The target is a carboxypeptidase regulatory-like domain-containing protein from Acidobacteriaceae.

Target sequence: MNNLSRTAVFSFLFASTLIANAQTLRVQILNGKNGKPVGNEHVNLFRTGDFGDLAGDRNVRGFTTDADGVITTSDISPDIHSFLISVDWHRQCNENEKVNRMAFSLAEIFSKGIVSENSCKAKVRRPAEPGTLILFVRDETFFEKMAH

Starting minibinder sequence: MRRRRRGAGRAAYADLSRPRIRMIVDVIVYFLLNGFVTAEQYEDKVDEYWDVFTPAEQRRLDRVGAAA

In silico complex, binder last:
């Protein structure tokens, strides 16, 4: 075999490894009243497919937002289609009484991005970007903290 | 009314953090309101955790269950 055959084999293998990169979910938490990032706060992602073990750590992943209000993860099982999200000491700026809009589709996030509804202040908006969920939240009120 | 009695849930849940318990309440309500579980499955899950919920959480869960 000549050097041309060895070169073609290496090129093929190198291209194969590039295809195997994992997807990365990016979530940015913003204050819905002013658009500022919610930094250094705990965020929980819960997989929606397991009603049987709500207390188990395998269904919940905890993160801490950075100074820009961002968490990232590539630890995404291929059989997870959606997740619920909570931000400690905060409520989502989504006041739809009919459906709790905590659940977000991974396929929609990766294809076109999601920007959550911002009932806290309609003028505070962000464009959607593929791969990113933008979640508008507000601080819990004093009564909401006491109820919990 | 057995759902309101202490000891209906599992003792292992006594160590759950308050943010985790709040998430559990929201998940249970989410599954019922979206039709992913029956009223019986909802009430069984509520009873499983009952002792770790605050009175406000317990009232919310009762109101949601009665309206469904």
């Amino acid at each position: 075999m000549n050097n041309l055959s060895r070169t073609a084999v290496f090129s093929f293998l190198f291209a194969s490894t590039l295809i195997a990169n994992a997807q990365t979910l990016r979530v940015q938490i913003l204050n819905g009243k002013n658009g500022k990032p919610v930094g250094n706060e705990h965020v929980n992602l819960f997989r929606t497919g397991d009603f049987g073990d709500l207390a188990g750590d395998r269904n919940v992943r905890g993160f801490t937002t950075d100074a820009d209000g961002v968490i990232t993860t590539s630890d995404i099982s291929p059989d997870i289609h959606s997740f619920l999200i909570s931000v400690d000491w905060h409520r989502q700026c989504n006041e739809n009484e009919k459906v709790n809009r905590m659940a977000f589709s991974l396929a929609e996030i990766f294809s076109k991005g999601i920007v959550s509804e911002n009932s806290c202040k309609a003028k505070v908006r962000r464009p959607a970007e593929p791969g990113t969920l933008i979640l508008f939240v507000r601080d819990e009120t004093f009564f909401e903290k006491m109820a919990h | 009314m057995r759902r309101r009695r202490r000891g209906a849930g599992r003792a292992a849940y006594a160590d759950l953090s308050r943010p985790r318990i709040r998430m559990i309440v929201d998940v249970i309500v989410y599954f019922l309101l979206n039709g992913f579980v029956t009223a019986e499955q909802y009430e069984d899950k509520v009873d499983e955790y009952w002792d770790v919920f605050t009175p406000a959480e317990q009232r919310r869960l009762d109101r949601v269950g009665a309206a469904a």

All structures and outcomes below are computed predictions about the interface, not laboratory measurements.

## Mutant 1: R20E/I24A

For the R20E/I24A mutant, predicted affinity falls sharply relative to the starting design. In the binder's first helix, R20 forms a salt bridge with target D57 and a hydrogen bond to the target A55 backbone, while I24 rests on target L54. The mutant cannot be placed reliably. Glutamate may repel D57, and alanine may leave L54 uncovered. The starting sequence remains the working design.

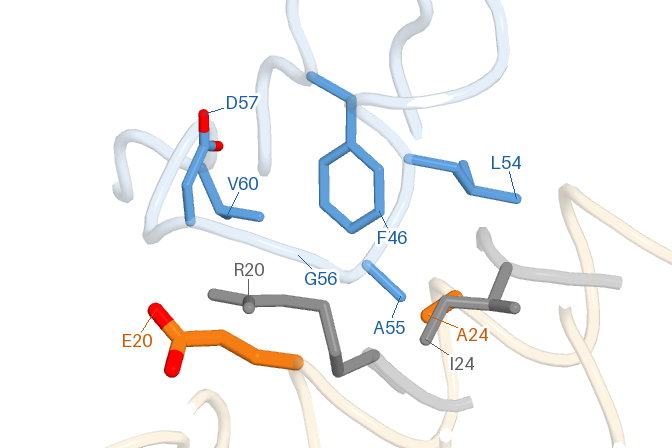
R20E/I24A near target L54, A55 and D57, with old side chains gray, new ones orange and target residues blue. Dashes in these pictures mark polar contacts in a single prediction; some don't hold up in repeat predictions, and the text doesn't count them.

## Mutant 2: L16Q/F31Y

Modelled engagement of the target by L16Q/F31Y wanes. Binder L16, in a loop, originally lies against target A55, and binder F31 against target T48 and F51. Both replacements add polarity to largely nonpolar contacts, a possible cost, but the mutant's position is too uncertain to confirm this. Neither is kept.

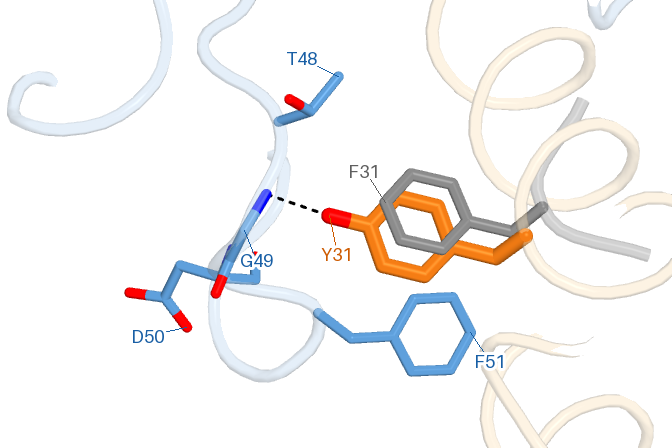
F31Y beside target T48 and F51.

## Mutant 3: Y30I/L33Y/V37F

Y30I/L33Y/V37F greatly weakens predicted binding. In the working design, Y30 spans target L84, N100 and A103, L33 grazes target K98, and V37 meets target F51. No dependable complex emerges for the mutant, which is discarded. Loss of the ring at position 30 and crowding at position 37 are both plausible causes.

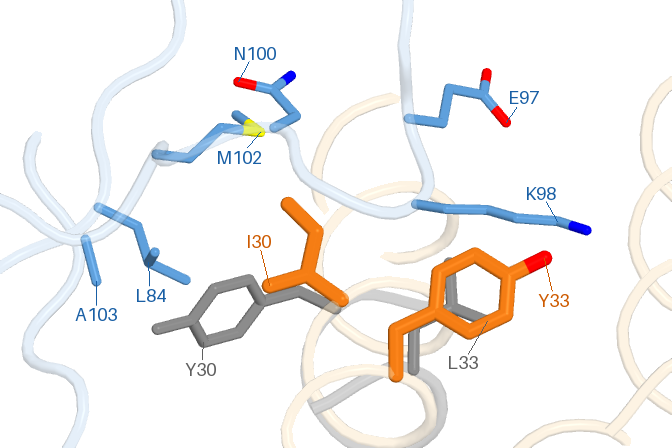
Y30I/L33Y near target L84, K98, N100 and A103.

## Mutant 4: V27I/E57A

With V27I/E57A installed, the design is predicted to be a superior binder. V27, in the first helix, touches target F46; isoleucine keeps that contact and also reaches target L54, probably filling the hydrophobic patch more completely. Binder position 57, in the third helix, stays marginal.

Elsewhere, binder R18 gains a hydrogen bond to the target K145 backbone, and binder R22 gains bonds to target S86 and the V87 backbone, although contacts with target N100 and T48 lapse. The effects cannot be separated, and both replacements enter the working design.

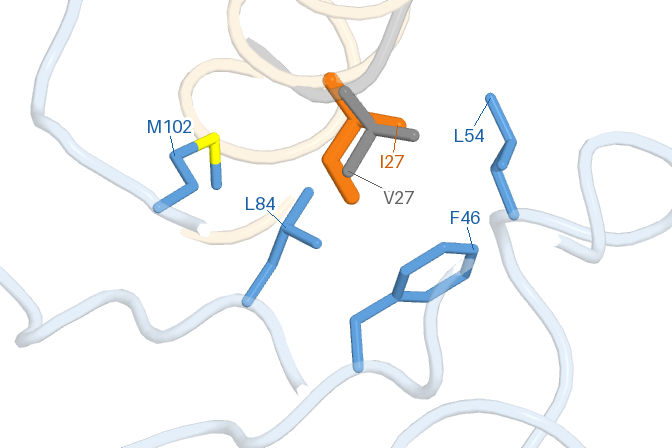
V27I among target F46, L54, L84 and M102.

## Mutant 5: R22Q/K45V

For R22Q/K45V, computed affinity falls below that of the working design. Glutamine at binder position 22 trades a salt bridge with target E140 for a hydrogen bond and loses the bonds to target S86 and V87. In the second helix, V45 still touches target F51 but cannot reproduce lysine's hydrogen bonds to the target F51 and G52 backbone. Either loss could matter, and the pair is dropped.

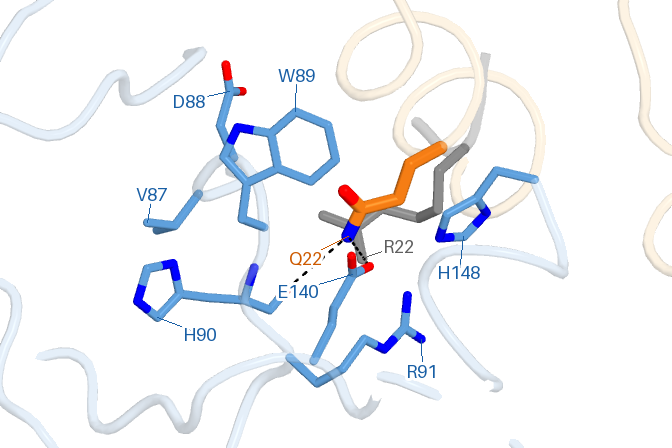
R22Q near target V87, H90, E140 and H148.

## Mutant 6: I27Y/I28V

Predicted engagement of the target by I27Y/I28V declines. Binder Y27 adds contacts with target F51 and L84 and hydrogen bonds to the target R47 and D50 backbone. However, the shorter V28 loses target L54, and binder F31 leaves target F46. The bulky tyrosine may gain its contacts at its neighbors' expense. The working design retains both isoleucines.

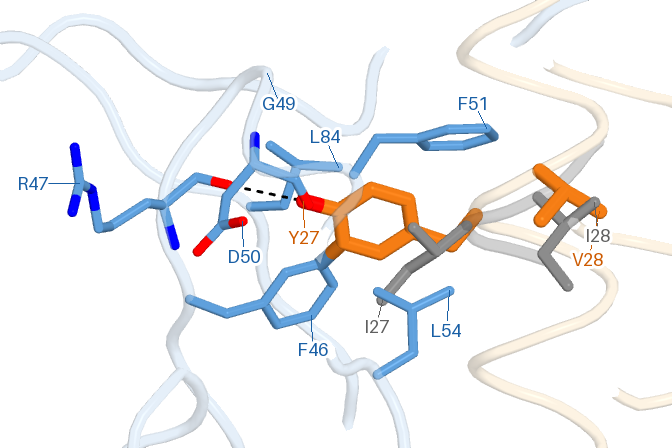
I27Y/I28V with target F46, R47, D50, F51 and L54.

## Mutant 7: R18M/D26N/F31L

R18M/D26N/F31L is predicted to weaken binding severely. Binder M18 lies against target W89 and H148 instead of bonding to the target K145 backbone. Neutral N26 forfeits the salt bridge from binder D26 to target R91, and L31 keeps target F51 but loses F46. The new packing apparently fails to offset these losses along the first helix, and none of the replacements is retained.

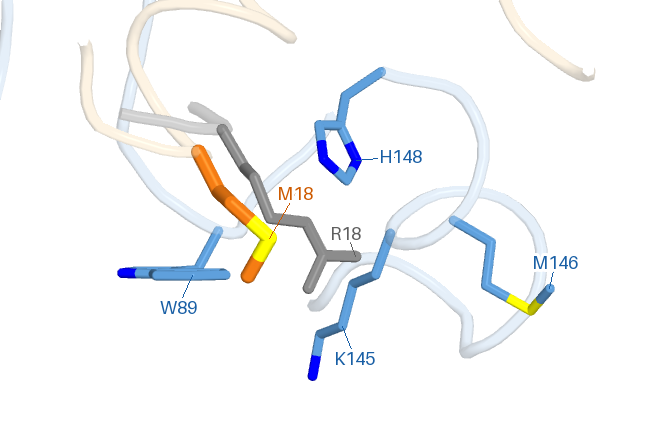
R18M near target W89, K145 and H148.

## Mutant 8: I27K/Q41E

With I27K/Q41E installed, the design is expected to be a far inferior binder. Binder K27 reaches the backbone of target R47 and D50 but gives up target F46, as does binder F31. Position 41, in the second helix, only brushes target F51 before and after. Placing a charge in the hydrophobic patch is a likely penalty, though it is not tested alone. The mutant is set aside.

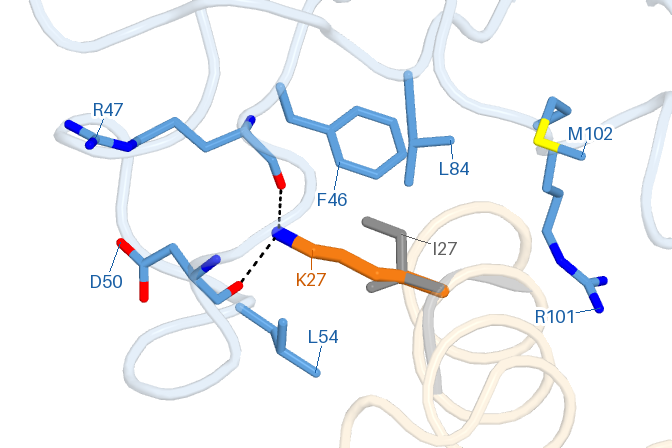
I27K among target F46, R47, D50 and L54.

## Mutant 9: P19S/K45R

For P19S/K45R, predicted affinity drops. Binder P19 sits against target D88 and W89, whereas serine hydrogen bonds to target N44 and D88 and leaves the tryptophan. Binder R45 preserves the positive charge but loses the backbone bonds to target F51 and G52, suggesting that lysine's geometry matters there. Binder R22 also loses its bonds to target S86 and V87. The working design is unchanged.

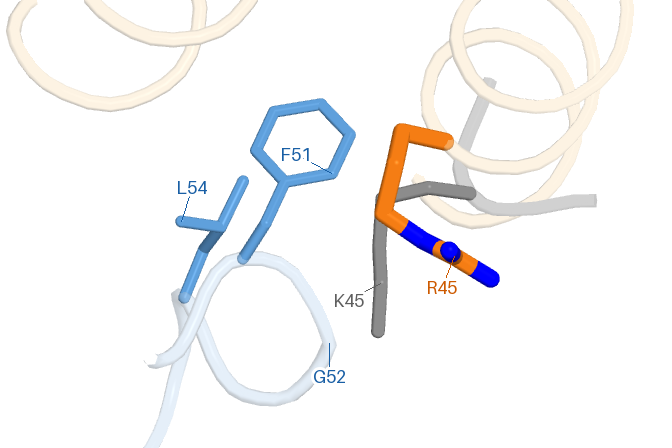
K45R beside target F51, G52 and L54.

## Mutant 10: R22Q/I24W

Modelled engagement by R22Q/I24W falls away steeply, and no reliable binding arrangement is found. Glutamine removes the charge that binder R22 pairs with target E140, while tryptophan may be too large for the space binder I24 occupies against target L54. Both explanations rest on the old contacts alone, and neither replacement is adopted.

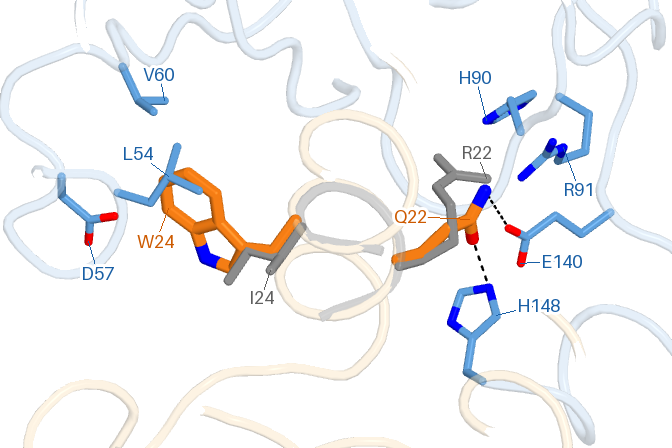
R22Q/I24W near target L54, R91, E140 and H148.

## Mutant 11: Y13I/K45F

Y13I/K45F strongly weakens computed binding. Binder Y13, in a loop, rests on target A55, which isoleucine scarcely reaches. Binder F45 maintains packing with target F51 and L54 but has no donor for the target F51 and G52 backbone. Every replacement of K45 so far loses those bonds, which suggests that packing alone is insufficient there. The pair is rejected.

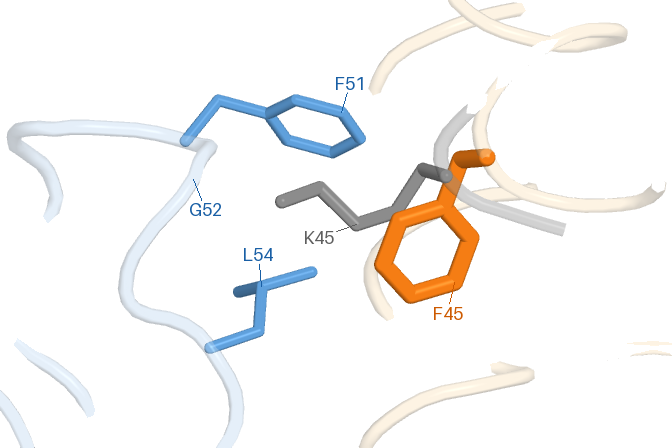
K45F beside target F51, G52 and L54.

## Mutant 12: D26Q/A56P

With D26Q/A56P installed, the design is predicted to be a much poorer binder, and its placement becomes uncertain. Binder D26 originally pairs with target R91 and touches target M102, while binder A56 meets target A147. Glutamine cannot supply the negative charge, and proline could disturb the third helix or its fit. The working design keeps both original residues.

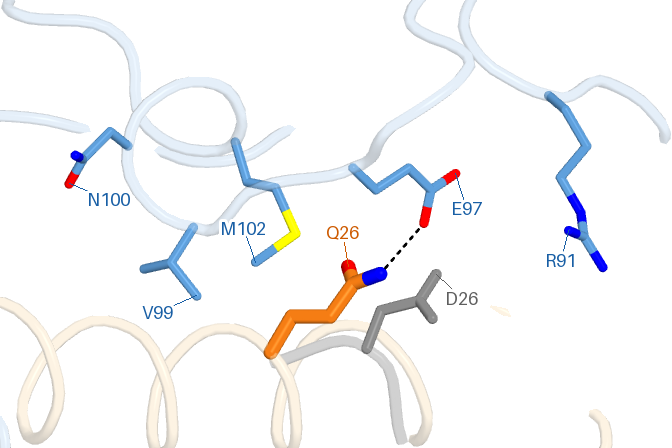
D26Q near target R91 and M102.

## Mutant 13: P19Y/F31L/R60I

For P19Y/F31L/R60I, predicted affinity falls sharply, leaving no trustworthy model of the complex. Removing binder R60 should relieve a like-charge approach to target R91, but any benefit is outweighed. Tyrosine may crowd the site of binder P19 against target D88 and W89, and leucine removes the ring that meets target F46 and F51. Nothing is carried forward.

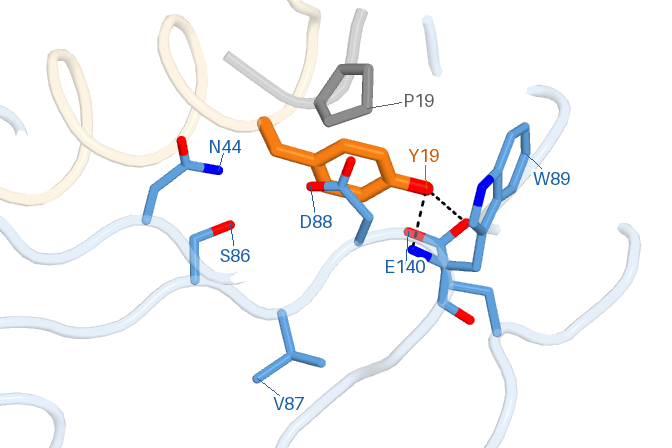
P19Y near target N44, D88 and W89.

## Mutant 14: R22N/M23Q

Computed engagement of the target by R22N/M23Q diminishes. Of arginine's partners, binder N22 retains only target H148. Binder M23 lies across target N44, F46, V60 and S86; glutamine instead hydrogen bonds to target N44, S86 and D88 and abandons F46 and V60. These polar bonds seem not to repay the combined losses, and the working design stands.

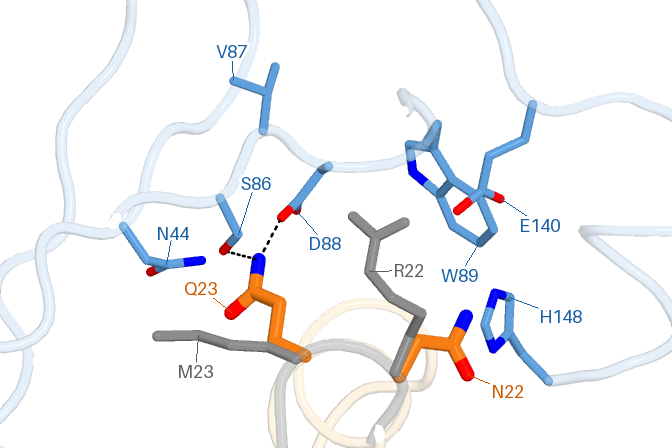
R22N/M23Q with target N44, S86, D88 and H148.

## Mutant 15: Y13F/Y30R

Y13F/Y30R greatly weakens modelled binding. Binder F13 preserves the contact with target A55, so the larger local change is at position 30, where arginine keeps target L84 but exchanges V99 and A103 for M102. Binder R18 and R22 also lose hydrogen bonds. This mostly nonpolar surface probably suits a ring better than a charged chain. Neither replacement is kept.

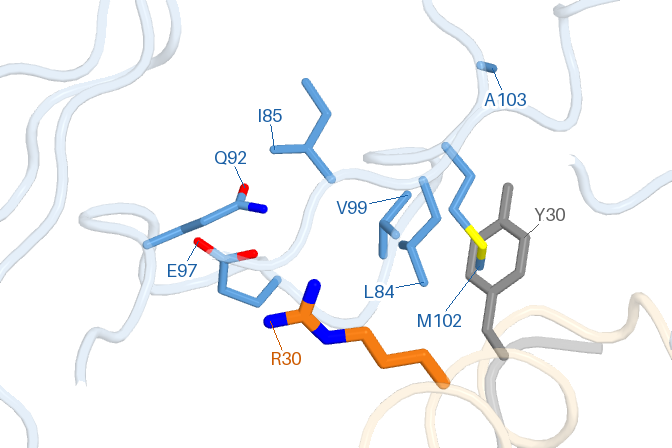
Y30R among target L84, V99, M102 and A103.

## Mutant 16: P19K/R22K/F31I

With P19K/R22K/F31I installed, the design is expected to bind far less well. Binder K19 and K22 form salt bridges with target D88 and E140, respectively, but K22 lacks arginine's hydrogen bonds. Binder I31 loses target F46, and packing around target F51 rearranges, with binder I28, V37 and K45 giving way to I27 and F36. Charge pairing apparently cannot compensate, and the mutant is discarded.

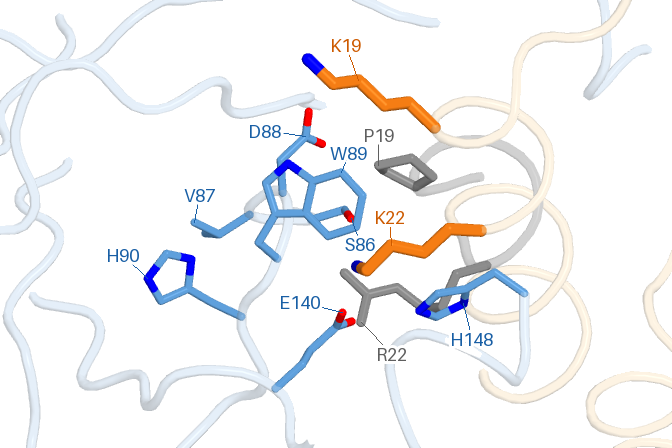
P19K/R22K near target D88, W89, E140 and H148.

## Mutant 17: M23F/L33R/E43D

For M23F/L33R/E43D, predicted affinity rises relative to the working design. Binder F23 retains target N44, F46 and S86 and, while leaving V60, extends to target L84, I85 and M102. Its broad ring plausibly covers these strands better than methionine does. Binder positions 33 and 43 have no persistent target contact before or after, so F23 is the likeliest contributor, although it is not isolated. All three replacements join the working design.

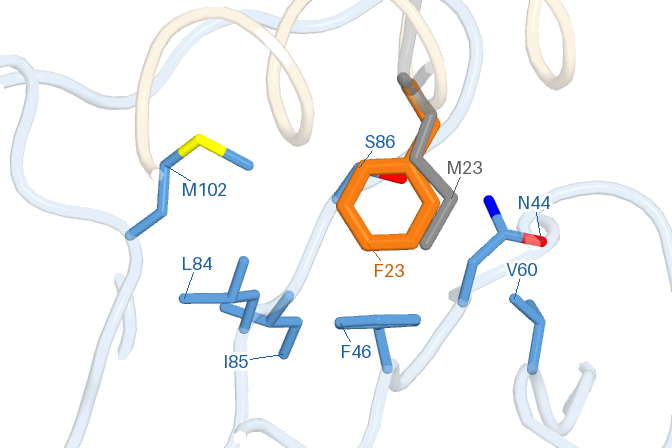
M23F against target N44, F46, L84, I85, S86 and M102.

## Mutant 18: R6K/I21L/G65A

Predicted engagement of the target by R6K/I21L/G65A persists essentially unchanged. The replacements lie in a binder loop, the first helix and the third helix, respectively, and none of the positions holds a lasting contact with the target. Binder Y49 loses its packing against target L54 without evident cost. The working design stays as it is.

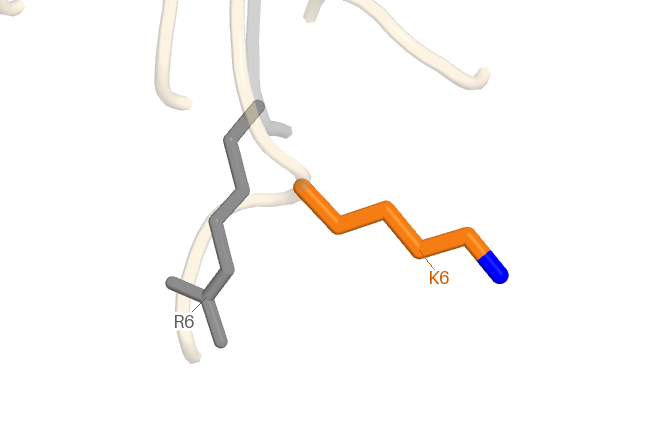
R6K, with no target residue close enough to be drawn.

## Mutant 19: Y13V/R22W

Y13V/R22W improves predicted binding. Binder V13 still meets target A55. Binder W22 gives up arginine's backbone hydrogen bonds and its salt bridge with target E140, and lies against target R91, A147 and H148. Unlike glutamine, asparagine or lysine, tryptophan offers a broad flat surface, and it also removes arginine's like-charge approach to R91. That combination may explain the gain, although V13 could contribute. Both replacements are carried forward.

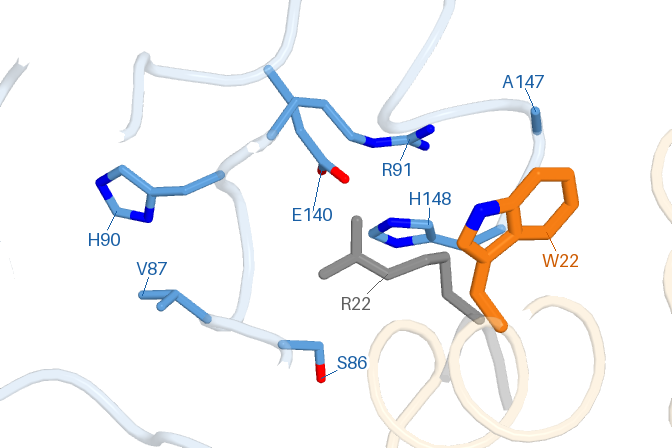
R22W near target R91, E140, A147 and H148.

## Resulting design and target preferences

The best design combines Y13V/R22W/M23F/V27I/L33R/E43D/E57A. It has a confidently modelled interface and is predicted to bind far better than the starting sequence.

Final sequence: MRRRRRGAGRAAVADLSRPRIWFIVDIIVYFLRNGFVTAEQYDDKVDEYWDVFTPAAQRRLDRVGAAA

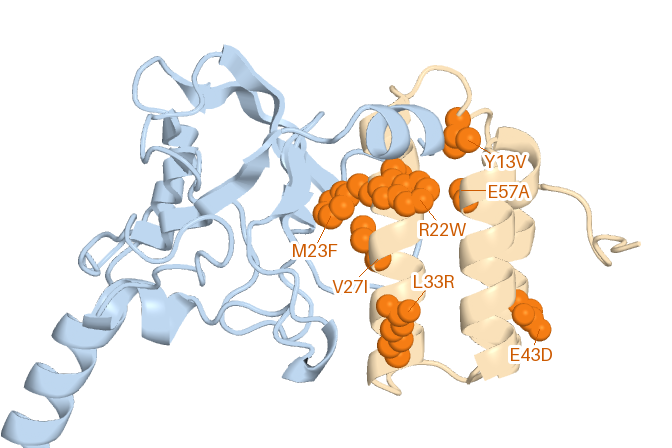
The whole final complex, with the target pale blue, the binder pale orange and side chains that differ from the start as orange spheres.

The predictions favor a binder whose first helix presents a continuous hydrophobic face. Phenylalanine at binder position 23 covers the target strands around F46 and L84 to S86, and tryptophan at 22 lies against target R91, A147 and H148. Isoleucines at 24, 27 and 28, together with F31, fit the patch formed by target F46, F51 and L54. Compact P19 against target W89 and aromatic Y30 against target L84 complete this face.

Around it, the favored polar residues are binder K45, which bonds to the target F51 and G52 backbone, and binder R20, which bonds to the target L54 backbone in the final model. Binder D26 also appears worth retaining, although its earlier salt bridge with target R91 is not among the final contacts.

The predictions disfavor charge or a bulky ring at binder position 27, polar or charged replacements at 23 and 30, loss of phenylalanine at 31, and replacement of P19 or K45. Mutants that gain hydrogen bonds or salt bridges while surrendering hydrophobic packing repeatedly fare worse. Because every mutant combines replacements, each of these single-position preferences remains an inference.